Sequence variants of a nanobody against an SMI1/KNR4 family protein

The target is an SMI1/KNR4 family protein from Campylobacterales.

Target sequence: MRFMFVEHCEIKDILDLKLKQEVIDFLIKNNAGTPKNRELHINGRIYVFNNVLNFNPNSKYENVRDYIKNLKDILDNEIPFGRDGFGNIYLVDLDSCLVRFYEHESGNKIELLPFNSFVKLFRMDDDI

Starting nanobody, numbered sequentially along the chain: EVQLVESGGGVVQPGGSLRLSCAASGFDIDDYDLYWYRQAAGIERELIASIDYRGIADYVDSVKGRFTISRDNSENTMYLQMNSLRAEDTGLYYCASHDASIYIVFGSGNTYWGQGTLVTVSS

A model of the two together, with the target as the first chain:
């Protein structure tokens, strides 16, 4: 089952971000997209996933490079790749591929799941 | 000039309904994420609902299932339908807009605010 609102993205346009292949494969497939089921259940808490950010370098909306620029004091070997509806950001560690959730009001980063496990949550809810 | 104007506030009994409007002028809401905040007496302003530029809506737990945010880009207006109102919903309701092209911390620069519309739920 596909994400909604997906925009085409080419691998050549994101190579400078130094992402691991497993992350690249997901982002190219689902760029700017919104999952059908946006509520993720992780460690007894519900996290809302609104959309994948837009990795096209010329995107008008939700351009990941603008996010990287504006979050530079927060990011630590991480790339923002998604958001919820309340200004919180999903990050992926460039080396470990761990997914973290940045809560903008508290300044906390919450470790969630390895990227491959994180993205499986969308398929479990998307099998209909 | 950029302006957001809220309307539709008033006095209502518990269990009643109100519909708030937020009319934008000086810019097109098409490219913006839109928000409703409320402020009760003695409490900091709180974000209660959001709707992104594509129409995807989210709510805080205290209003989820009772409030519905919507947008009409052709009317340049956002709405908040409030049902099953409770005394704790009393407060000043503000709309806000945020450019969807960039990330900024909510409530910082580049956020446009309305002046607010008062909702009173009287028992």
């Amino acid at each position: 089952m596909r994400f909604m609102f997906v925009e085409h993205c080419e691998i050549k346009d994101i190579l400078d971000l130094k992402l691991k292949q497993e992350v690249i494969d997901f982002l190219i497939k689902n760029n700017a997209g919104t999952p059908k089921n946006r509520e993720l259940h992780i460690n007894g808490r519900i996290y809302v996933f609104n959309n994948v950010l837009n990795f096209n370098p010329n995107s008008k909306y939700e351009n990941v490079r603008d996010y990287i620029k504006n979050l530079k004091d927060i990011l630590d070997n991480e790339i923002p790749f998604g958001r919820d509806g309340f200004g919180n950001i999903y990050l992926v560690d460039l080396d470990s591929c761990l997914v973290r959730f940045y809560e903008h009001e508290s300044g906390n980063k919450i470790e969630l799941l390895p990227f491959n496990s994180f993205v499986k949550l969308f398929r479990m809810d998307d099998d209909i | 000039e950029v302006q957001l104007v809220e309307s539709g506030g008033g006095v209502v009994q518990p269990g009643g309904s109100l519909r708030l409007s937020c009319a934008a002028s000086g810019f097109d809401i098409d490219d913006y994420d839109l928000y409703w905040y409320r402020q009760a007496a003695g409490i900091e302003r709180e974000l209660i609902a959001s709707i992104d530029y594509r129409g995807i809506a989210d709510y805080v737990d205290s209003v989820k299932g009772r409030f519905t945010i919507s947008r009409d880009n052709s009317e340049n207006t956002m709405y908040l339908q409030m049902n099953s109102l409770r005394a704790e919903d009393t407060g000043l309701y503000y709309c806000a807009s945020h450019d969807a092209s960039i990330y900024i911390v909510f409530g910082s620069g580049n956020t446009y605010w309305g002046q607010g519309t008062l909702v009173t739920v009287s028992s």

All structures and binding outcomes here are computational predictions, and none comes from an experiment.

1. What happens when A100H puts a histidine into the binder's CDR3? Predicted binding stays about the same. The alanine's backbone hydrogen-bonds to that of target E62, whereas histidine finds no lasting partner. Nearby, binder I102 replaces Y103 against target Y67, and binder F106 leaves target F86, so the loop seems able to rearrange at little cost. The starting design remains the parent sequence, the one that new mutations build on and are compared with.

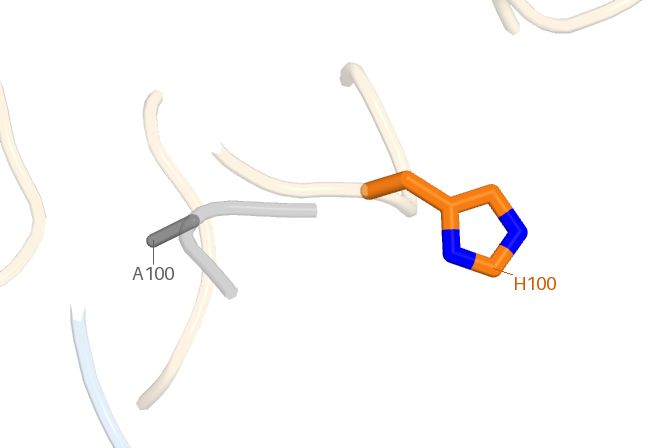
A100H is shown with the old binder laid onto the new pose, the old side chain gray and the new one orange; target residues, blue in close-ups, are too distant to appear. Dashes in these pictures mark polar contacts in a single prediction; the text follows the consensus of the predictions, so the two can differ.

2. Does an aromatic ring in CDR1, through D30F, make a difference? The design matches the parent sequence in silico and is set aside. The aspartate has no stable contact with the target, and phenylalanine only grazes target Y61, probably burying too little surface to matter.

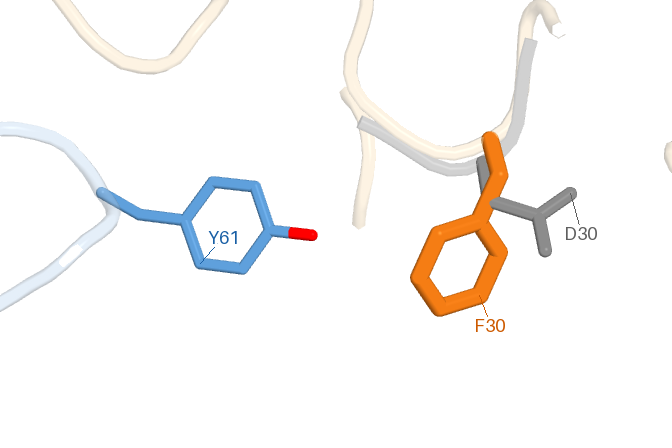
D30F is shown beside target Y61.

3. How does I102Y, in CDR3, fare? It is predicted to leave binding essentially unchanged and is not kept. Isoleucine brushes target D66, and the larger tyrosine skims both D66 and N70 without settling against their helix.

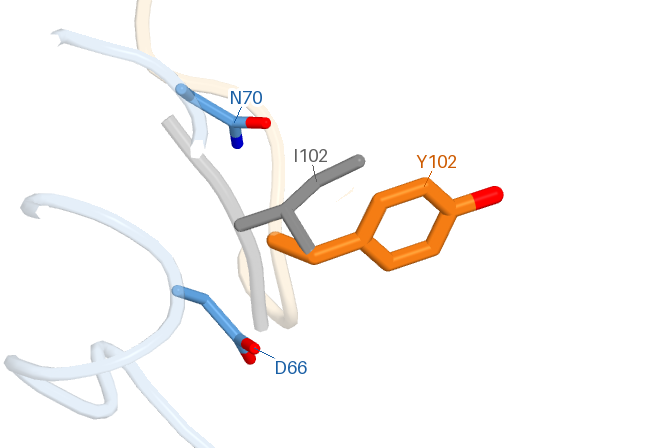
I102Y is shown with target D66 and N70.

4. What comes of enlarging a CDR3 ring with F106W? Computed binding holds level, so F106 stays. Either ring rests against target F86, G87 and H104, which suggests that this patch has room for tryptophan but offers it nothing extra.

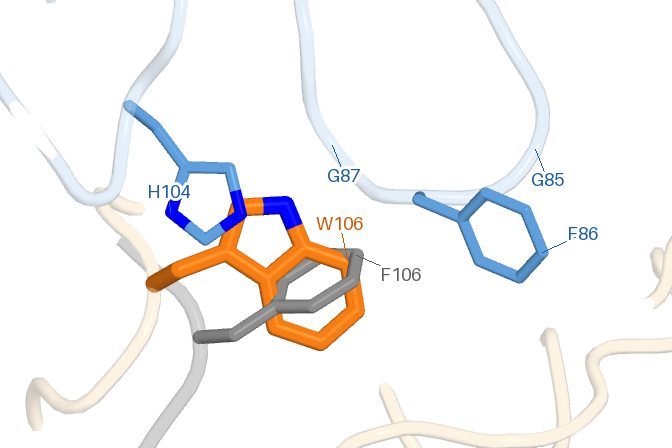
F106W is shown among target G85, F86, G87 and H104.

5. What about a polar ring at binder position 102, with I102H? This design performs on a par with the parent sequence in silico, and I102 is retained. Histidine turns a glancing contact with target D66 into a hydrogen bond. Such a bond may simply replace one to water, yielding little net gain.

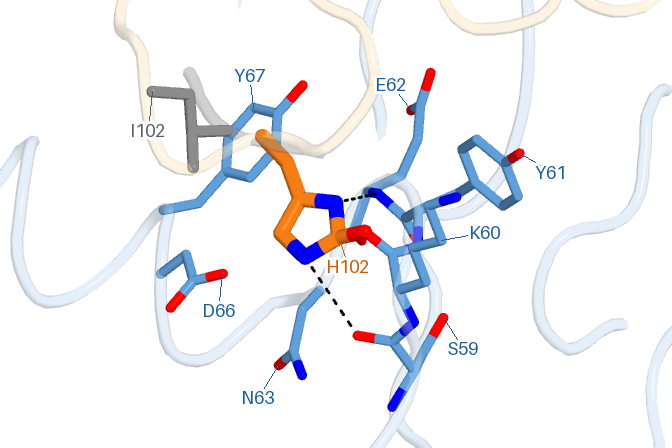
I102H is shown with target S59 through N63, D66 and Y67.

6. How does the interface respond to a CDR1 charge reversal, D31R? No appreciable change in binding is predicted, and the parent sequence stands. The aspartate forms a salt bridge with target K60 and both hydrogen-bonds to and leans against target Y61. Arginine keeps only the packing, and binder D52 also loses its salt bridge to target R83. The contacts do not explain why these losses cost so little.

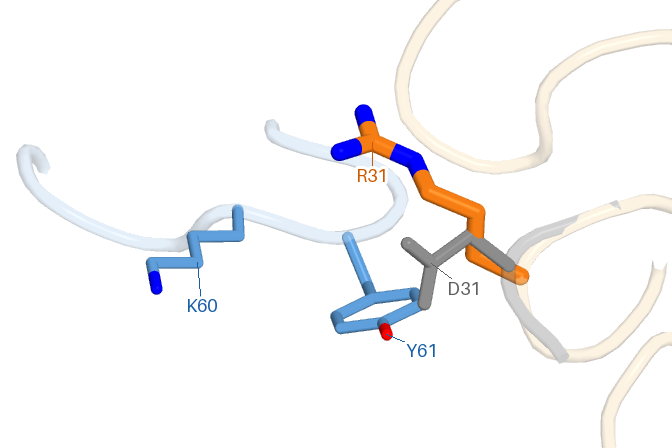
D31R is shown next to target K60 and Y61.

7. What do D33A in CDR1 and Y59N in CDR2 do together? The pair is neutral in silico, and neither is carried forward. Alanine gives up a salt bridge with target R83 but also removes a negative charge near target E62, effects that may offset each other. Binder residue 59 only brushes target F86 in either form. Among other shifts, binder V60 gains contact with F86, while binder Y103 leaves target Y67 and L71.

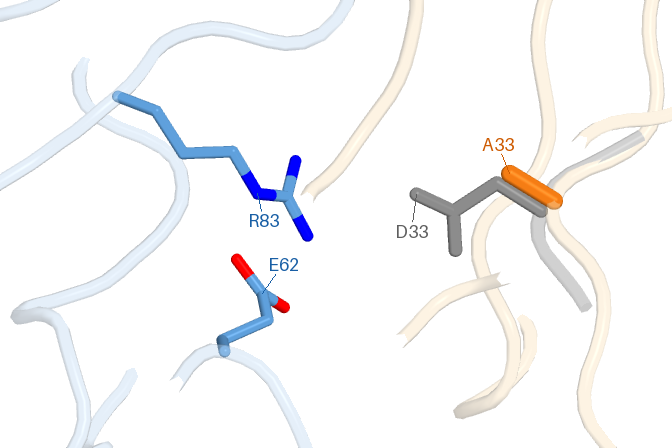
D33A is shown with target E62 and R83.

8. What is the effect of combining S50L in CDR2 with A100K in CDR3? The combination is predicted to weaken binding greatly and is dropped. Serine hydrogen-bonds to the backbone of target G85 and sits against F86; leucine touches both but cannot make the bond. Lysine loses the backbone bond to target E62 and hardly reaches Y61. Hydrogen bonds from binder D31 to target Y61 and binder R54 to target N51 also vanish. Since A100H is tolerated, crowding at position 50 is a plausible cause, though neither mutation is tested alone.

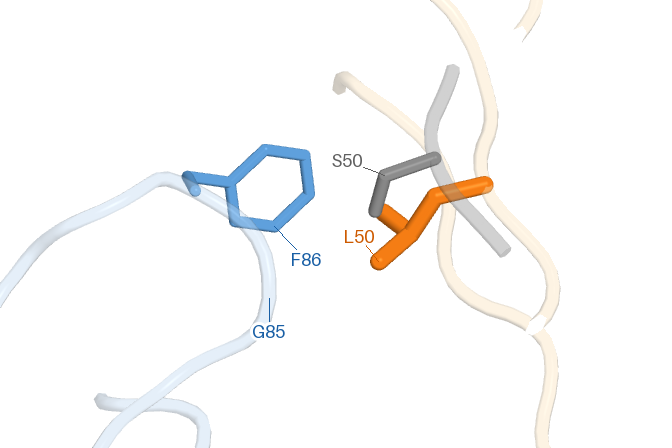
S50L is shown against target G85 and F86.

9. What does a long, positive side chain bring to CDR3 in S101R? This design outperforms the parent sequence in silico and takes its place. Serine makes only faint contact with target K60, Y61, E62 and D66, whereas arginine lies against K60 and Y61. No salt bridge appears, so the benefit probably comes from arginine's reach and packing surface.

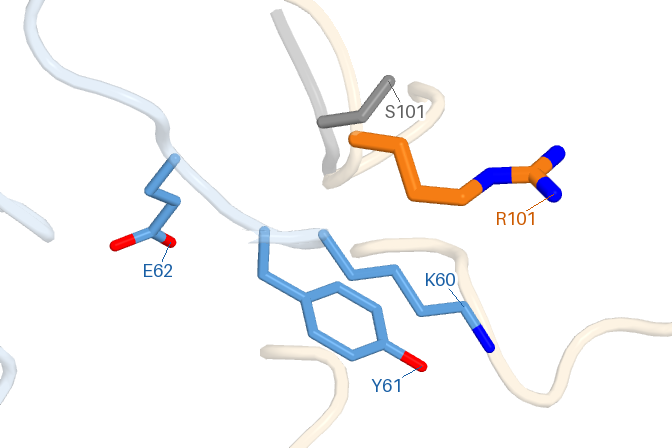
S101R is shown with target K60, Y61 and E62.

10. Where do R101A and Y103M take this new parent sequence? They are predicted to weaken binding, so R101 and Y103 stay. Alanine scarcely reaches target K60 and Y61. Methionine keeps tyrosine's contacts with target Y67 and L71 but trades N70 for I89, while binder F106 shifts from target G87 and H104 to N70. Losing arginine's packing fits the previous result, although either mutation could contribute.

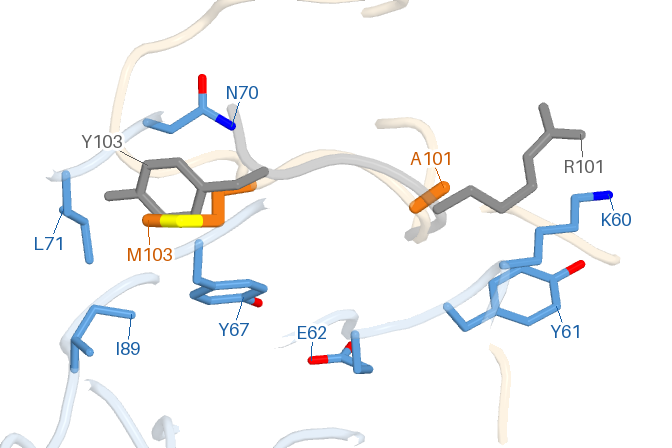
R101A and Y103M are shown with target K60, Y61, E62, Y67, N70, L71 and I89.

11. How does a more hydrophobic pair, D58W in CDR2 and Y103L in CDR3, compare? It underperforms the parent sequence in silico and is discarded. Tryptophan sacrifices a salt bridge with target R38, keeps contact with F86, and adds packing with V48 and a hydrogen bond to E39. Leucine, like methionine, exchanges target N70 for I89. Binder Y35 gains a hydrogen bond to the backbone of target G85 as binder S50 loses its own. The new contacts apparently fail to repay the losses, but the mutations' effects cannot be separated.

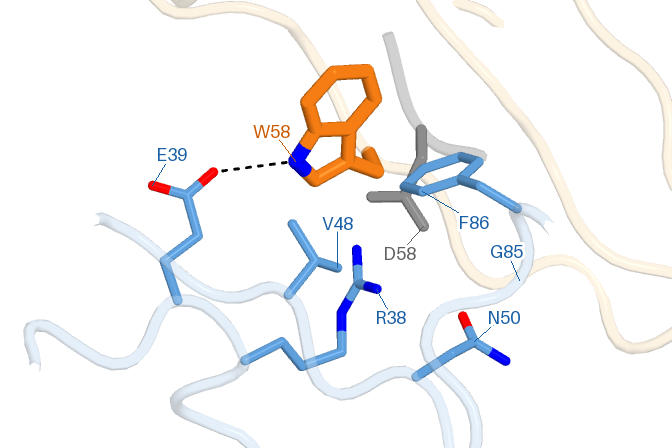
D58W is shown amid target R38, E39, V48, N50, G85 and F86.

12. What if two CDR2 tyrosines shrink, through Y53H and Y59T? Binding is predicted to strengthen, and both mutations join R101 in the parent sequence. Histidine rests on target Y61 as tyrosine does, and binder residue 59 still only skims target F86. Elsewhere, binder I56 gains contact with target N50, and binder A100 with target Y61. The binder may seat more closely, but neither mutation can be credited alone.

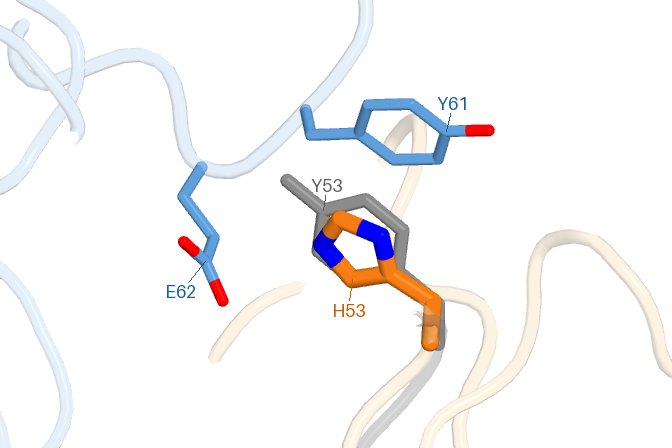
Y53H is shown beside target Y61 and E62.

13. Does moving a side-chain branch in CDR2, with I56L, matter? The design underperforms in silico, so I56 is kept. Isoleucine fits against target F5, T34, R38 and N50, while leucine holds only F5 and T34. With size and hydrophobicity so similar, shape is the likely explanation.

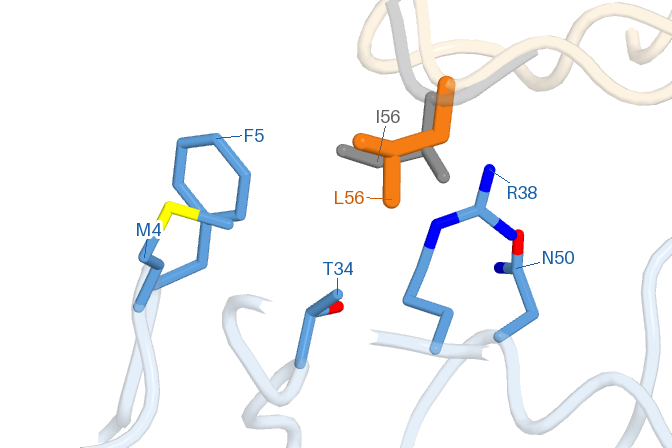
I56L is shown with target M4, F5, T34, R38 and N50.

14. What follows when D58N turns an acid into an amide? The mutation is predicted to strengthen binding and enters the parent sequence. The salt bridge with target R38 gives way to hydrogen bonds with R38 and N50, and the side chain now meets target V48 as well as F86. Binder H53 also gains a hydrogen bond to target E62, while binder R54 loses one to target N51. A neutral amide is probably easier to bury beside these nonpolar residues.

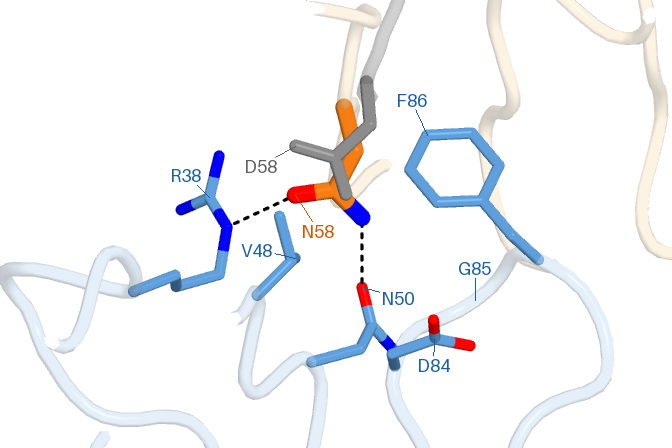
D58N is shown among target R38, V48, N50, D84, G85 and F86.

15. And what of removing another CDR2 charge, with D52L? This design underperforms by a wide margin in silico and is not kept. Aspartate hydrogen-bonds to target N50 and pairs with R83. Leucine merely lies against target N50 and G85, and binder N58 loses contact with target V48. Because the same salt bridge disappears harmlessly with D31R, the lost hydrogen bond or nonpolar bulk in a polar site probably contributes.

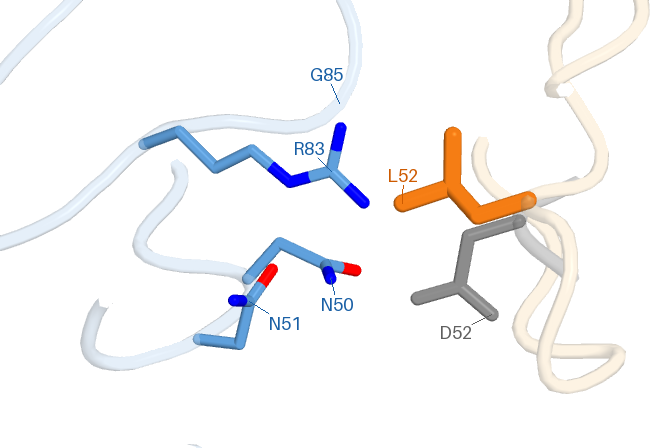
D52L is shown with target N50, N51, R83 and G85.

16. How does a longer, acidic side chain fare in N58E? It is predicted to weaken binding, so N58 remains. Glutamate keeps the packing with target V48 and F86 and bonds to the backbone of G85, but loses the hydrogen bonds to R38 and N50. Its charge also sits near target D84, where repulsion is likely, and binder H53 loses its bond to target E62.

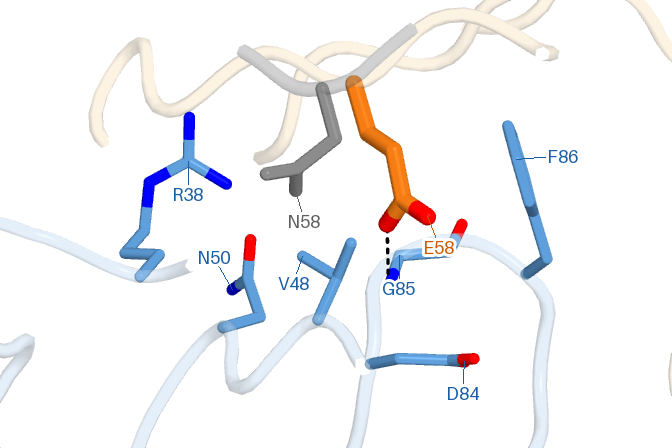
N58E is shown with target R38, V48, N50, D84, G85 and F86.

The best design overall carries Y53H, D58N, Y59T and S101R. It far outperforms the starting design in silico, and its interface is modelled with confidence.

Final sequence: EVQLVESGGGVVQPGGSLRLSCAASGFDIDDYDLYWYRQAAGIERELIASIDHRGIANTVDSVKGRFTISRDNSENTMYLQMNSLRAEDTGLYYCASHDARIYIVFGSGNTYWGQGTLVTVSS

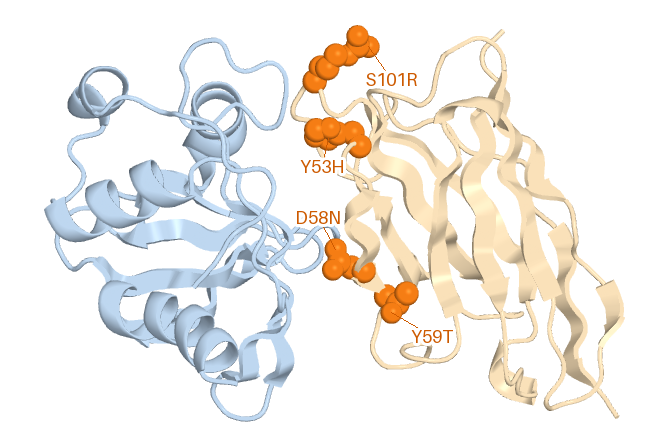
The final complex is shown with the target pale blue, the binder pale orange and the side chains that differ from the start as orange spheres.

The predictions favor a binder whose CDR2 matches the target in both shape and polarity. That means aspartate at 52 for target N50 and R83, isoleucine at 56 against target F5, T34 and R38, and a neutral amide at 58 that bonds to target R38 and N50 while resting on V48 and F86. A small hydrogen-bonding residue at 50 appears to suit target G85, and binder H53 and T59 are favored together, although both conclusions rest on paired mutations.

In CDR3, the predictions favor arginine at 101 along target K60 and Y61, an aromatic ring at 106 against target F86, G87 and H104, and probably tyrosine at 103 against target Y67, N70 and L71. Binder positions 30, 31, 100 and 102 tolerate the single mutations tried without benefiting from them. The changes to avoid are leucine at 52 or 56, a negative charge at 58, and the pairs S50L with A100K, R101A with Y103M, and D58W with Y103L.